# Substitutions in a minibinder against a Trm112 family protein

The target was a Trm112 family protein from the TACK group.

Target sequence: MKYRLMDILACPMCKKAPLKLLTLKVEDREPPPTVPSKCRFYCAWKKGDVDEVKPSDEDCRECFSKEIVEGVLLCDGCGRWYPIIDEIPYMMPDEIRLSYLDVKEQELMFMRRWLDLLPKEVVEEGKPFNAESLKELKE

Starting binder sequence: QKFKNLAEALGGGIKEKVDFSNPEDVVEFLKEYPDDAPSLEEVEELHEEAEKISPLELHRKFMRFLK

A model of the two together, with the target as the first chain:
């Protein structure tokens, strides 16, 4: 996932944007040969509104050299969390996350994998589920 | 275990107003991502697969278009 995606993502349940980003694993990538278009509203790289932080072309080139491999998206409006797993943000609504075993198992395995680094907003207070649900995993 | 269309797999997690049930609207939205812009045929194929693959696989395939 590129940081730019934060400018287009919203909570699938309450529609709040921007989401809060916690990076767990970030890797370097070769940036594209041209500088990408600037974000419209929110610059996740400089952590502020585009009109306030005013990212330069060099800032955006550096931003695009990074790939978020693992992380968490947090909605501070409703308390929901969404994992970034193997470069992919999983932005599914509660109906899908709770009804499909393969989805729920992947997200529980993510939580177990990162348990020591995840904040209480995920592991204790997280919605639609938190670390209490880890007992549902085999072993 | 059935998704009825791509829109159900993606929900409202994209803040842009896009009709994800219409492949042409999806392609138009994705043109803002020139490195990974899919063809109309690729989006139509994913839409046809939406009833046959899991929500997890469908979501993963679509999010790869946003690289």
């Amino acid at each position: 996932m590129k940081y730019r995606l934060m400018d287009i993502l919203a909570c699938p349940m309450c529609k709040k944007a921007p989401l809060k980003l916690l990076t767990l694993k970030v890797e370097d990538r070769e940036p594209p040969p041209t500088v990408p278009s600037k974000c419209r509203f929110y610059c996740a790289w400089k952590k502020g509104d585009v009109d306030e932080v005013k990212p330069s072309d060099e800032d955006c080139r550096e931003c695009f050299s990074k790939e978020i491999v693992e992380g968490v998206l947090l909605c501070d409006g409703c308390g929901r969390w969404y994992p970034i797993i193997d470069e992919i943000p999983y932005m599914m609504p509660d109906e899908i996350r709770l009804s499909y075993l393969d989805v729920k198992e992947q997200e529980l395995m993510f939580m177990r994998r990162w348990l020591d680094l995840l904040p209480k907003e995920v592991v204790e207070e997280g919605k639609p589920f938190n670390a209490e649900s880890l007992k549902e995993l085999k072993e | 275990q059935k998704f009825k269309n791509l829109a159900e797999a993606l929900g409202g997690g994209i803040k842009e107003k896009v009709d994800f049930s219409n492949p042409e609207d999806v392609v138009e939205f994705l043109k803002e991502y020139p490195d990974d812009a899919p063809s109309l045929e690729e989006v139509e194929e994913l839409h046809e697969e939406a009833e046959k693959i899991s929500p997890l696989e469908l979501h993963r395939k679509f999010m790869r278009f946003l690289k």

All structures and outcomes here were computed, and none was confirmed by experiment.

## Mutant 1: I14V and F29V

The binder's Ile14, in a loop, grazed target Ile8 and Leu9, while its Phe29, in helix 2, grazed only Ile8. Bearing the I14V and F29V substitutions, the binder was predicted to bind about as strongly as before, so the starting design remained the parent.

Neither valine reached the target consistently. The pose shifted, and binder Lys15 lost its salt bridge to target Asp7. The contacts did not explain why this cost so little.

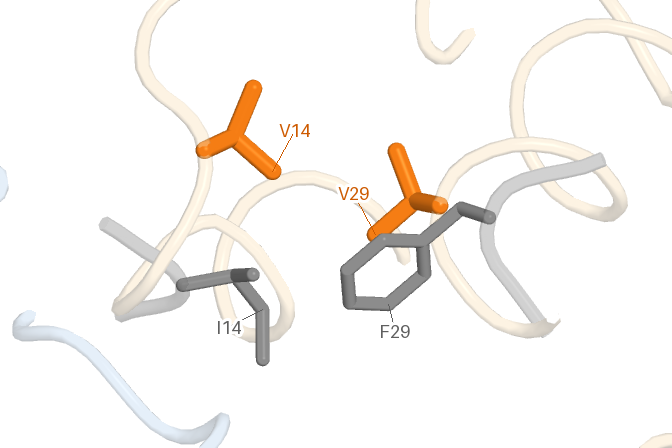
I14V and F29V, with old side chains in gray overlaid on new ones in orange; target residues, blue in close-ups, are too distant to appear here. The close-ups each come from a single predicted structure, whose polar contacts are dashed; the text counts only contacts that most of the models share.

## Mutant 2: E32K

E32K reversed the charge of a helix 2 glutamate that only brushed target Arg4 and Arg40. The prediction was an improvement, and this mutant became the parent.

Lys32 lay against Arg40 and hydrogen-bonded to it through its own backbone. Binder Tyr33 also met Arg40 and binder Glu8 reached target Pro93, though binder Glu16 lost its salt bridge to Arg40. Since lysine and arginine repel, the benefit probably came from packing or a resettling of the binder.

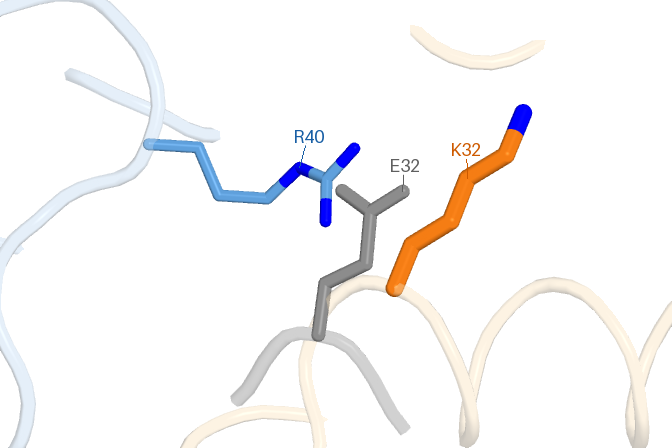
E32K beside target Arg40, with the old binder overlaid on the new pose.

## Mutant 3: N5Y and K15R

N5Y and K15R changed two loop residues. Asn5 had skimmed target Ile96 and Tyr100, while Lys15 had formed a salt bridge to target Asp7 and rested on Ile8, Ala10 and Ala17. The mutant was expected to associate about as readily as the parent and was not kept.

Tyr5 found no lasting partner. Arg15 preserved the salt bridge and the main-chain hydrogen bond to Ile8, and leaned on target Ala17 and Phe41, suggesting that either long, basic side chain could serve.

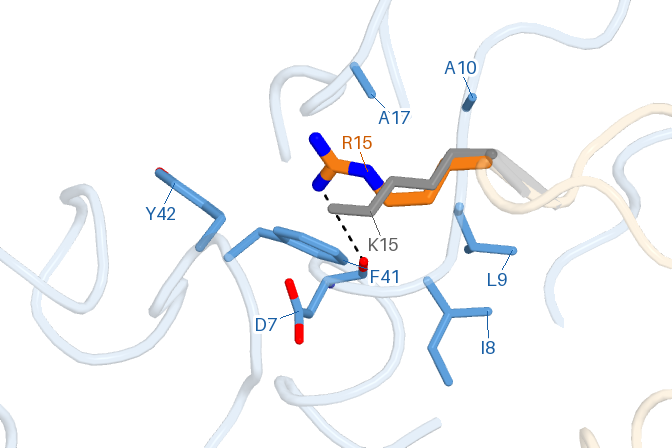
K15R among target Asp7, Ile8, Ala10, Ala17 and Phe41.

## Mutant 4: K2R and K4L

K2R and K4L replaced two lysines in the binder's N-terminal loop, neither in steady contact with the target. Predicted binding was stronger than the parent's, and both substitutions were carried forward.

Leu4 settled against target Ile96, and binder Asp36 met target Arg4, while Arg2 stayed free. The new hydrophobic pairing was the likelier cause, although neither substitution was tested alone.

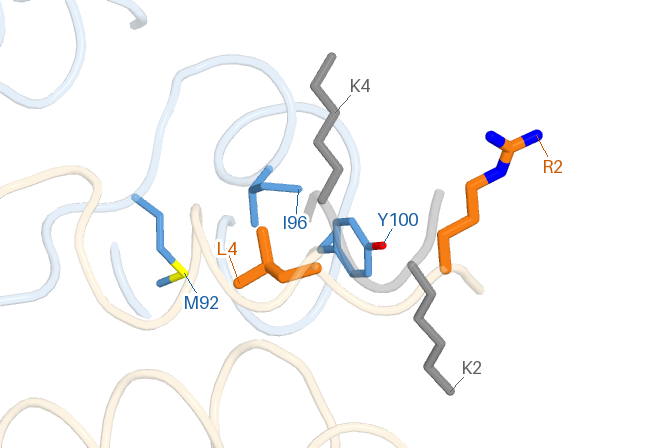
K4L and K2R with target Met92, Ile96 and Tyr100, the old binder overlaid on the new pose.

## Mutant 5: M63W

M63W enlarged a helix 4 residue that sat on target Ile88, Pro89 and Met91. The computed verdict was a loss, and methionine stayed.

Trp63 reached target Leu5 and Leu9 and hydrogen-bonded to the Pro89 backbone, but left Met91, and binder Ile14 and Phe29 came away from target Ile8. The rigid indole may have propped open a surface that flexible methionine could follow.

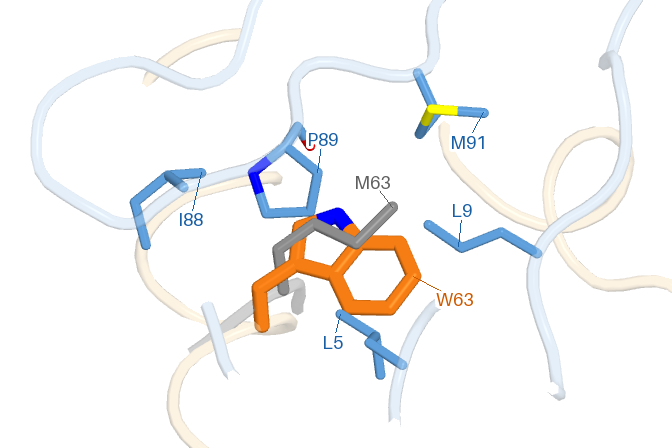
M63W with target Leu5, Leu9, Ile88, Pro89 and Met91.

## Mutant 6: D35G

D35G removed a loop carboxylate that hydrogen-bonded to both the backbone and side chain of target Ser37. With this substitution, the binder was predicted to bind less strongly, and the parent stood.

Gly35 held no stable contact. Losing the hydrogen bonds plausibly accounted for the decline, perhaps compounded by glycine's greater backbone freedom.

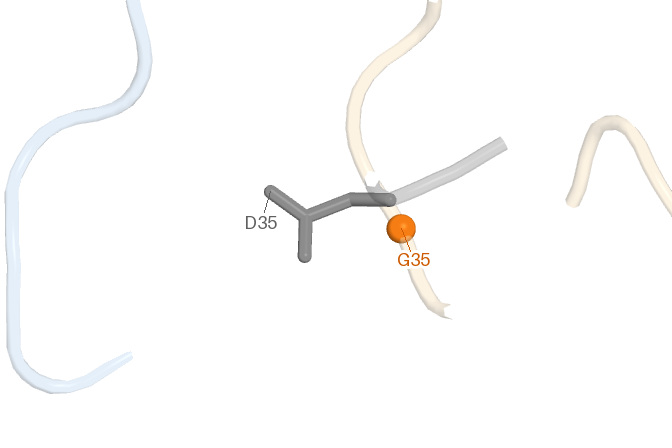
D35G, with the old binder overlaid on the new pose and no target residue near enough to draw.

## Mutant 7: G11E

G11E added an acidic side chain at a loop position with no regular target contact. The modelled effect was an impairment, so glycine was retained.

Glu11 only grazed target Pro12 and Lys15, while binder Asp35 lost its bond to the target Ser37 backbone. The loop may have needed a conformation easier for glycine, though the contacts did not establish that.

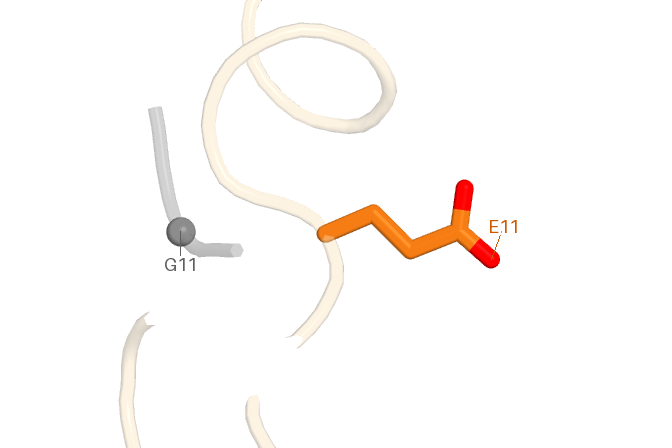
G11E, with the old binder superposed on the new pose and no target residue within drawing range.

## Mutant 8: D35Q and R60F

D35Q altered the partner of target Ser37, and R60F replaced a helix 4 arginine that lay on target Ile88 and hydrogen-bonded to Tyr90 and Gln106. This mutant was expected to associate far less readily than the parent and was dropped.

Gln35 disengaged, and Phe60 kept only the Ile88 contact, its ring having no hydrogen-bond donor. Polar links therefore vanished at two sites, and their shares of the damage could not be separated.

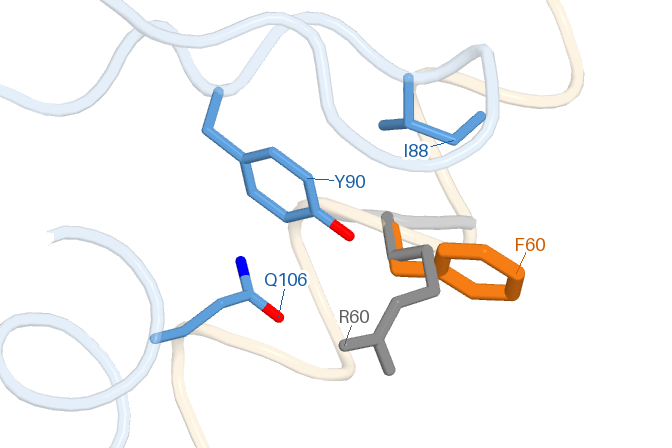
R60F with target Ile88, Tyr90 and Gln106.

## Mutant 9: D35G and H59N

D35G, opposite target Ser37, was paired with H59N in helix 4. His59 had nestled against target Tyr90, Met91 and Met92, hydrogen-bonding to the backbones of Pro89 and Met91. Computed binding was far weaker than the parent's, and neither substitution was kept.

Gly35 again held nothing, and Asn59 retained only the Pro89 bond and the Tyr90 contact. Because D35G alone had cost less in the same parent, H59N probably added harm, the small amide being a poor replacement for the ring.

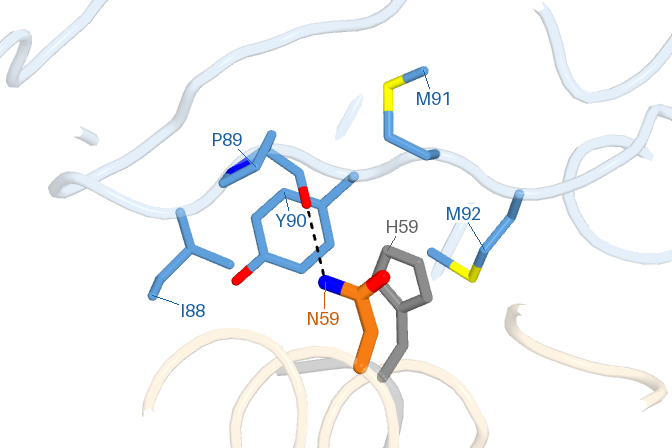
H59N beside the target stretch from Ile88 to Met92.

## Mutant 10: Y33E

Y33E replaced a loop tyrosine that rested on target Ile8 and Arg40. The predicted verdict was a large loss, and tyrosine stayed.

Glu33 scarcely reached target Arg4 and Ile8, and binder Ile14 and Phe29 also let go of Ile8. The aromatic ring likely supported a hydrophobic cluster there, which a carboxylate could not do.

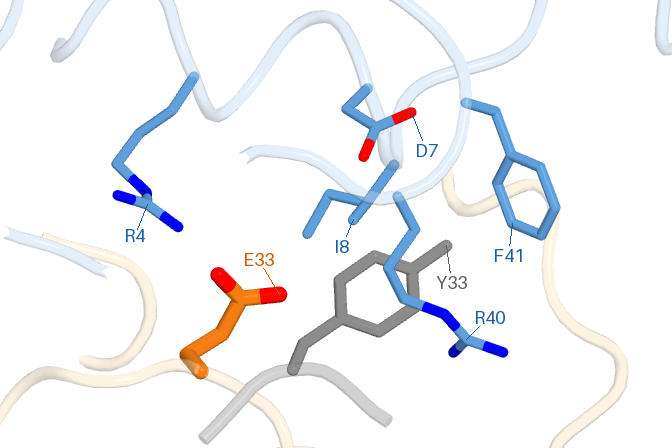
Y33E with target Arg4, Asp7, Ile8, Arg40 and Phe41.

## Mutant 11: Y33E and H59N

Y33E and H59N changed the tyrosine on target Ile8 and Arg40 and the histidine along target Pro89 to Met92. Carrying both, the binder was predicted to bind far less strongly, leaving the parent in place.

This time Glu33 touched Ile8 and formed a salt bridge with Arg40, while Asn59 lost hold of Met91. The salt bridge apparently could not compensate for what was removed. Since Y33E alone was already very costly, this said little about H59N.

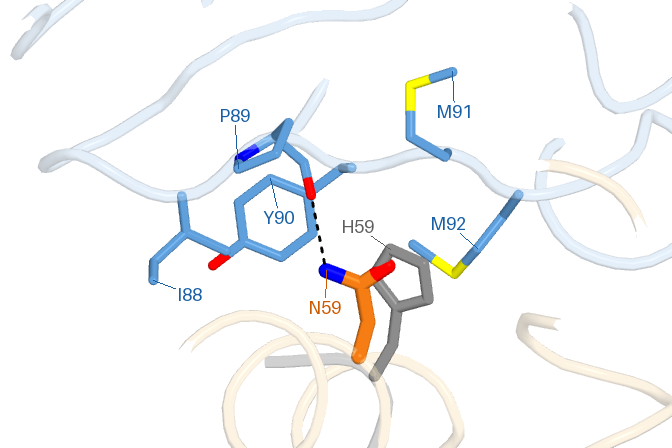
H59N in the double mutant, with target Ile88, Pro89, Tyr90, Met91 and Met92.

## Mutant 12: K32L

K32L put a branched hydrophobe in place of the helix 2 lysine lying against target Arg40. The prediction was a severe impairment, so lysine remained.

Leu32 hardly met Arg40. Nearby, binder Asp35 lost its bonds to target Ser37, and binder Asp36 left target Arg4. Lysine may have seated this stretch better than either leucine or the original glutamate.

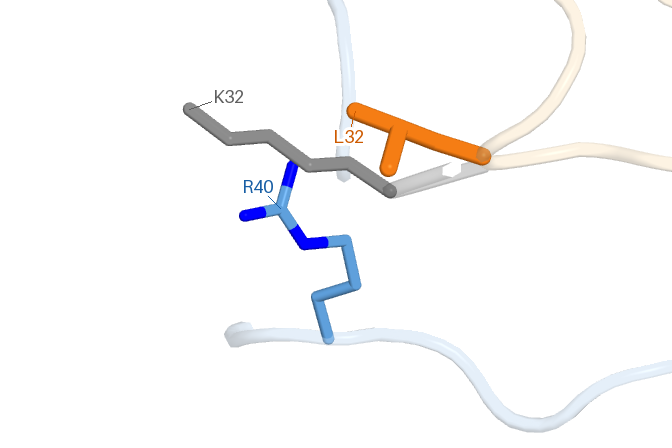
K32L beside target Arg40.

## Mutant 13: L56R

L56R changed a helix 4 leucine that contacted target Tyr90, Asp102 and Val103. The mutant was expected to associate about as readily as the parent and was not adopted.

Arg56 stayed on Tyr90 and hydrogen-bonded to target Gln106, but binder Arg60 lost its bonds to both. One arginine seemingly gained at the other's expense.

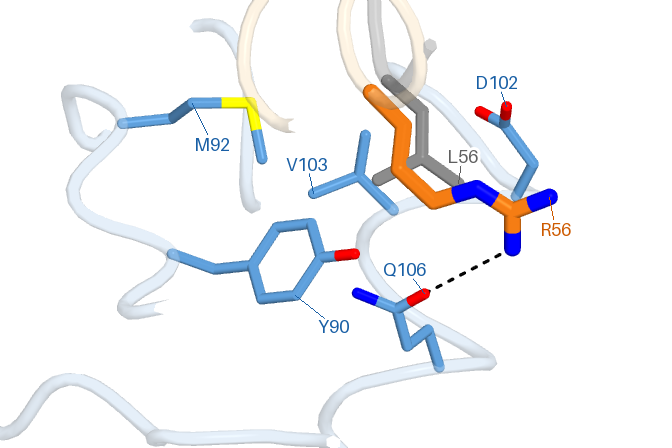
L56R with target Tyr90, Met92, Asp102, Val103 and Gln106.

## Mutant 14: A9V

A9V enlarged a helix 1 alanine that had no persistent target contact. Modelled binding was stronger than the parent's, and this mutant took its place.

Val9 reached target Met92. Binder Gln1 and Leu4 closed onto target Tyr100, with Gln1 also bonding to the target Ser99 backbone. A modest hydrophobic addition apparently filled a gap and helped seat the N-terminus, outweighing some lost packing at target Ile8 and Arg40.

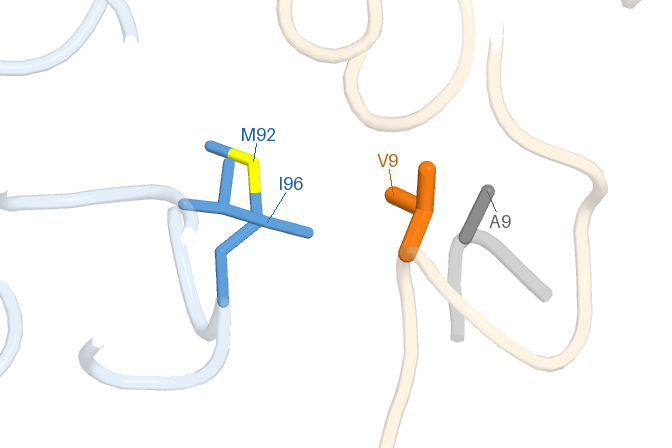
A9V with target Met92 and Ile96.

## Mutant 15: Y33E and H59N

Y33E and H59N were made in the new parent, where Tyr33 touched target Ile8 and His59 lay along target Tyr90 to Met92. The computed verdict was a large loss, and the pair was discarded.

Glu33 had no steady partner, and Asn59 bonded to the target Pro89 backbone while giving up Met91. Val9 seemingly could not make up for removing both rings.

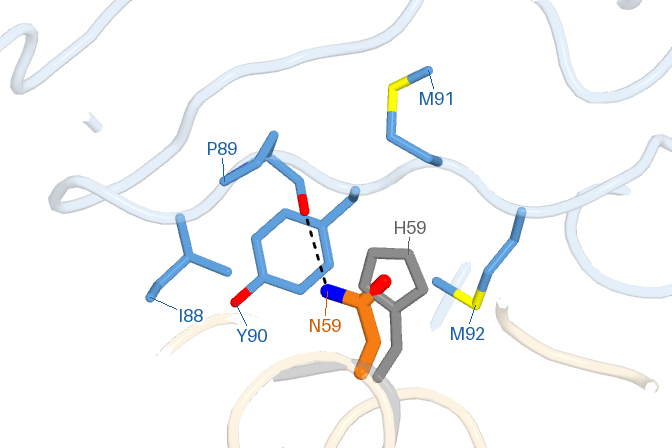
H59N in the Val9 background, alongside target Ile88 to Met92.

## Mutant 16: V9F

V9F placed an aromatic ring where the helix 1 valine met target Met92. With this substitution, the binder was predicted to bind much less strongly, and valine stayed.

Phe9 spread across target Met92, Pro93 and Ile96, yet binder Leu4 left target Tyr100, and hydrogen bonds broke between binder Gly12 and target Pro12 and between binder Ser54 and target Asp102. The ring probably overfilled the space.

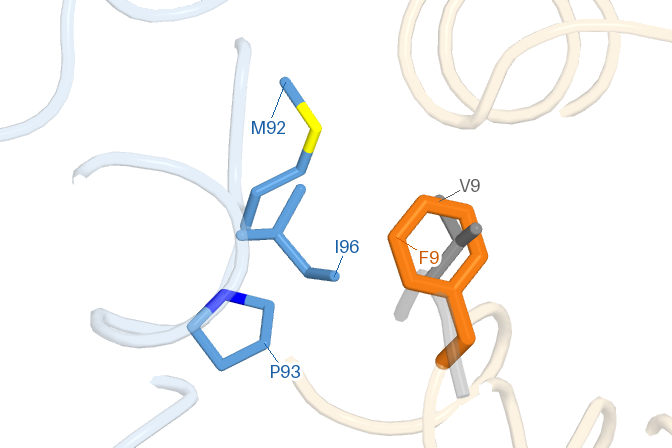
V9F with target Met92, Pro93 and Ile96.

## Mutant 17: R2K and V9L

R2K changed a loop residue whose backbone now hydrogen-bonded to target Tyr100, and V9L lengthened the side chain on target Met92. The prediction was a wash, and the parent was retained.

Leu9 touched both Met92 and target Ile96, but binder Gln1, Lys2 and Leu4 all came off Tyr100. Gains and losses may have cancelled, though the two substitutions were not separated.

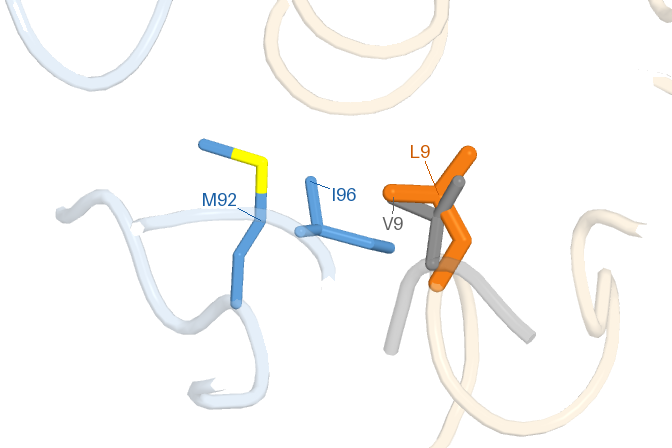
V9L with target Met92 and Ile96.

## The final design and what the target wants

The best design was mutant 14, carrying K2R, K4L, A9V and E32K. It was predicted to bind far better than the start, with a confidently modelled interface.

Final binder sequence: QRFLNLAEVLGGGIKEKVDFSNPEDVVEFLKKYPDDAPSLEEVEELHEEAEKISPLELHRKFMRFLK

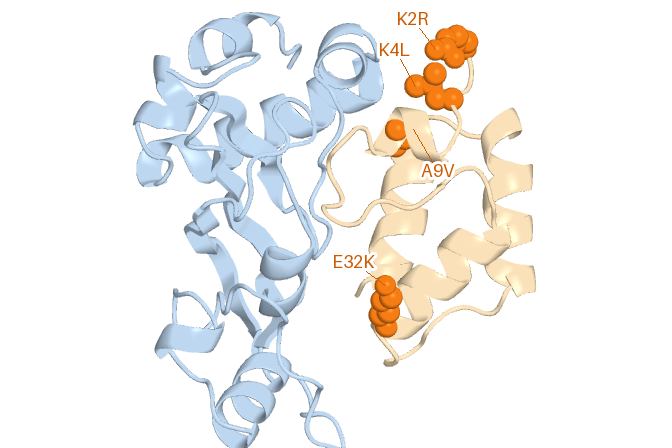
The final complex, with the target pale blue, the binder pale orange and side chains that differ from the start as orange spheres.

Along target Ile88 to Met92, the predictions favored keeping the binder's helix 4 face: histidine at 59 for packing and bonding to the target backbone, flexible methionine at 63, and probably arginine at 60, which was never changed alone. Position 56 accepted leucine or arginine. Near target Met92, Ile96 and Tyr100, they favored medium aliphatic side chains, with valine at binder position 9 and probably leucine at 4.

Around target Asp7, Ile8, Ser37 and Arg40, the preferred binder had a long basic residue at 15, lysine at 32, tyrosine at 33 and aspartate at 35. Direct contacts only partly explained this, since in the final model Lys32 merely lay near Arg40 and Asp35 no longer held Ser37.

The predictions argued against bulky aromatics at binder positions 9 and 63, glutamate at 11 or 33, leucine at 32 and glycine at 35. They favored side chains that filled the available space while leaving the neighboring residues room to engage the target.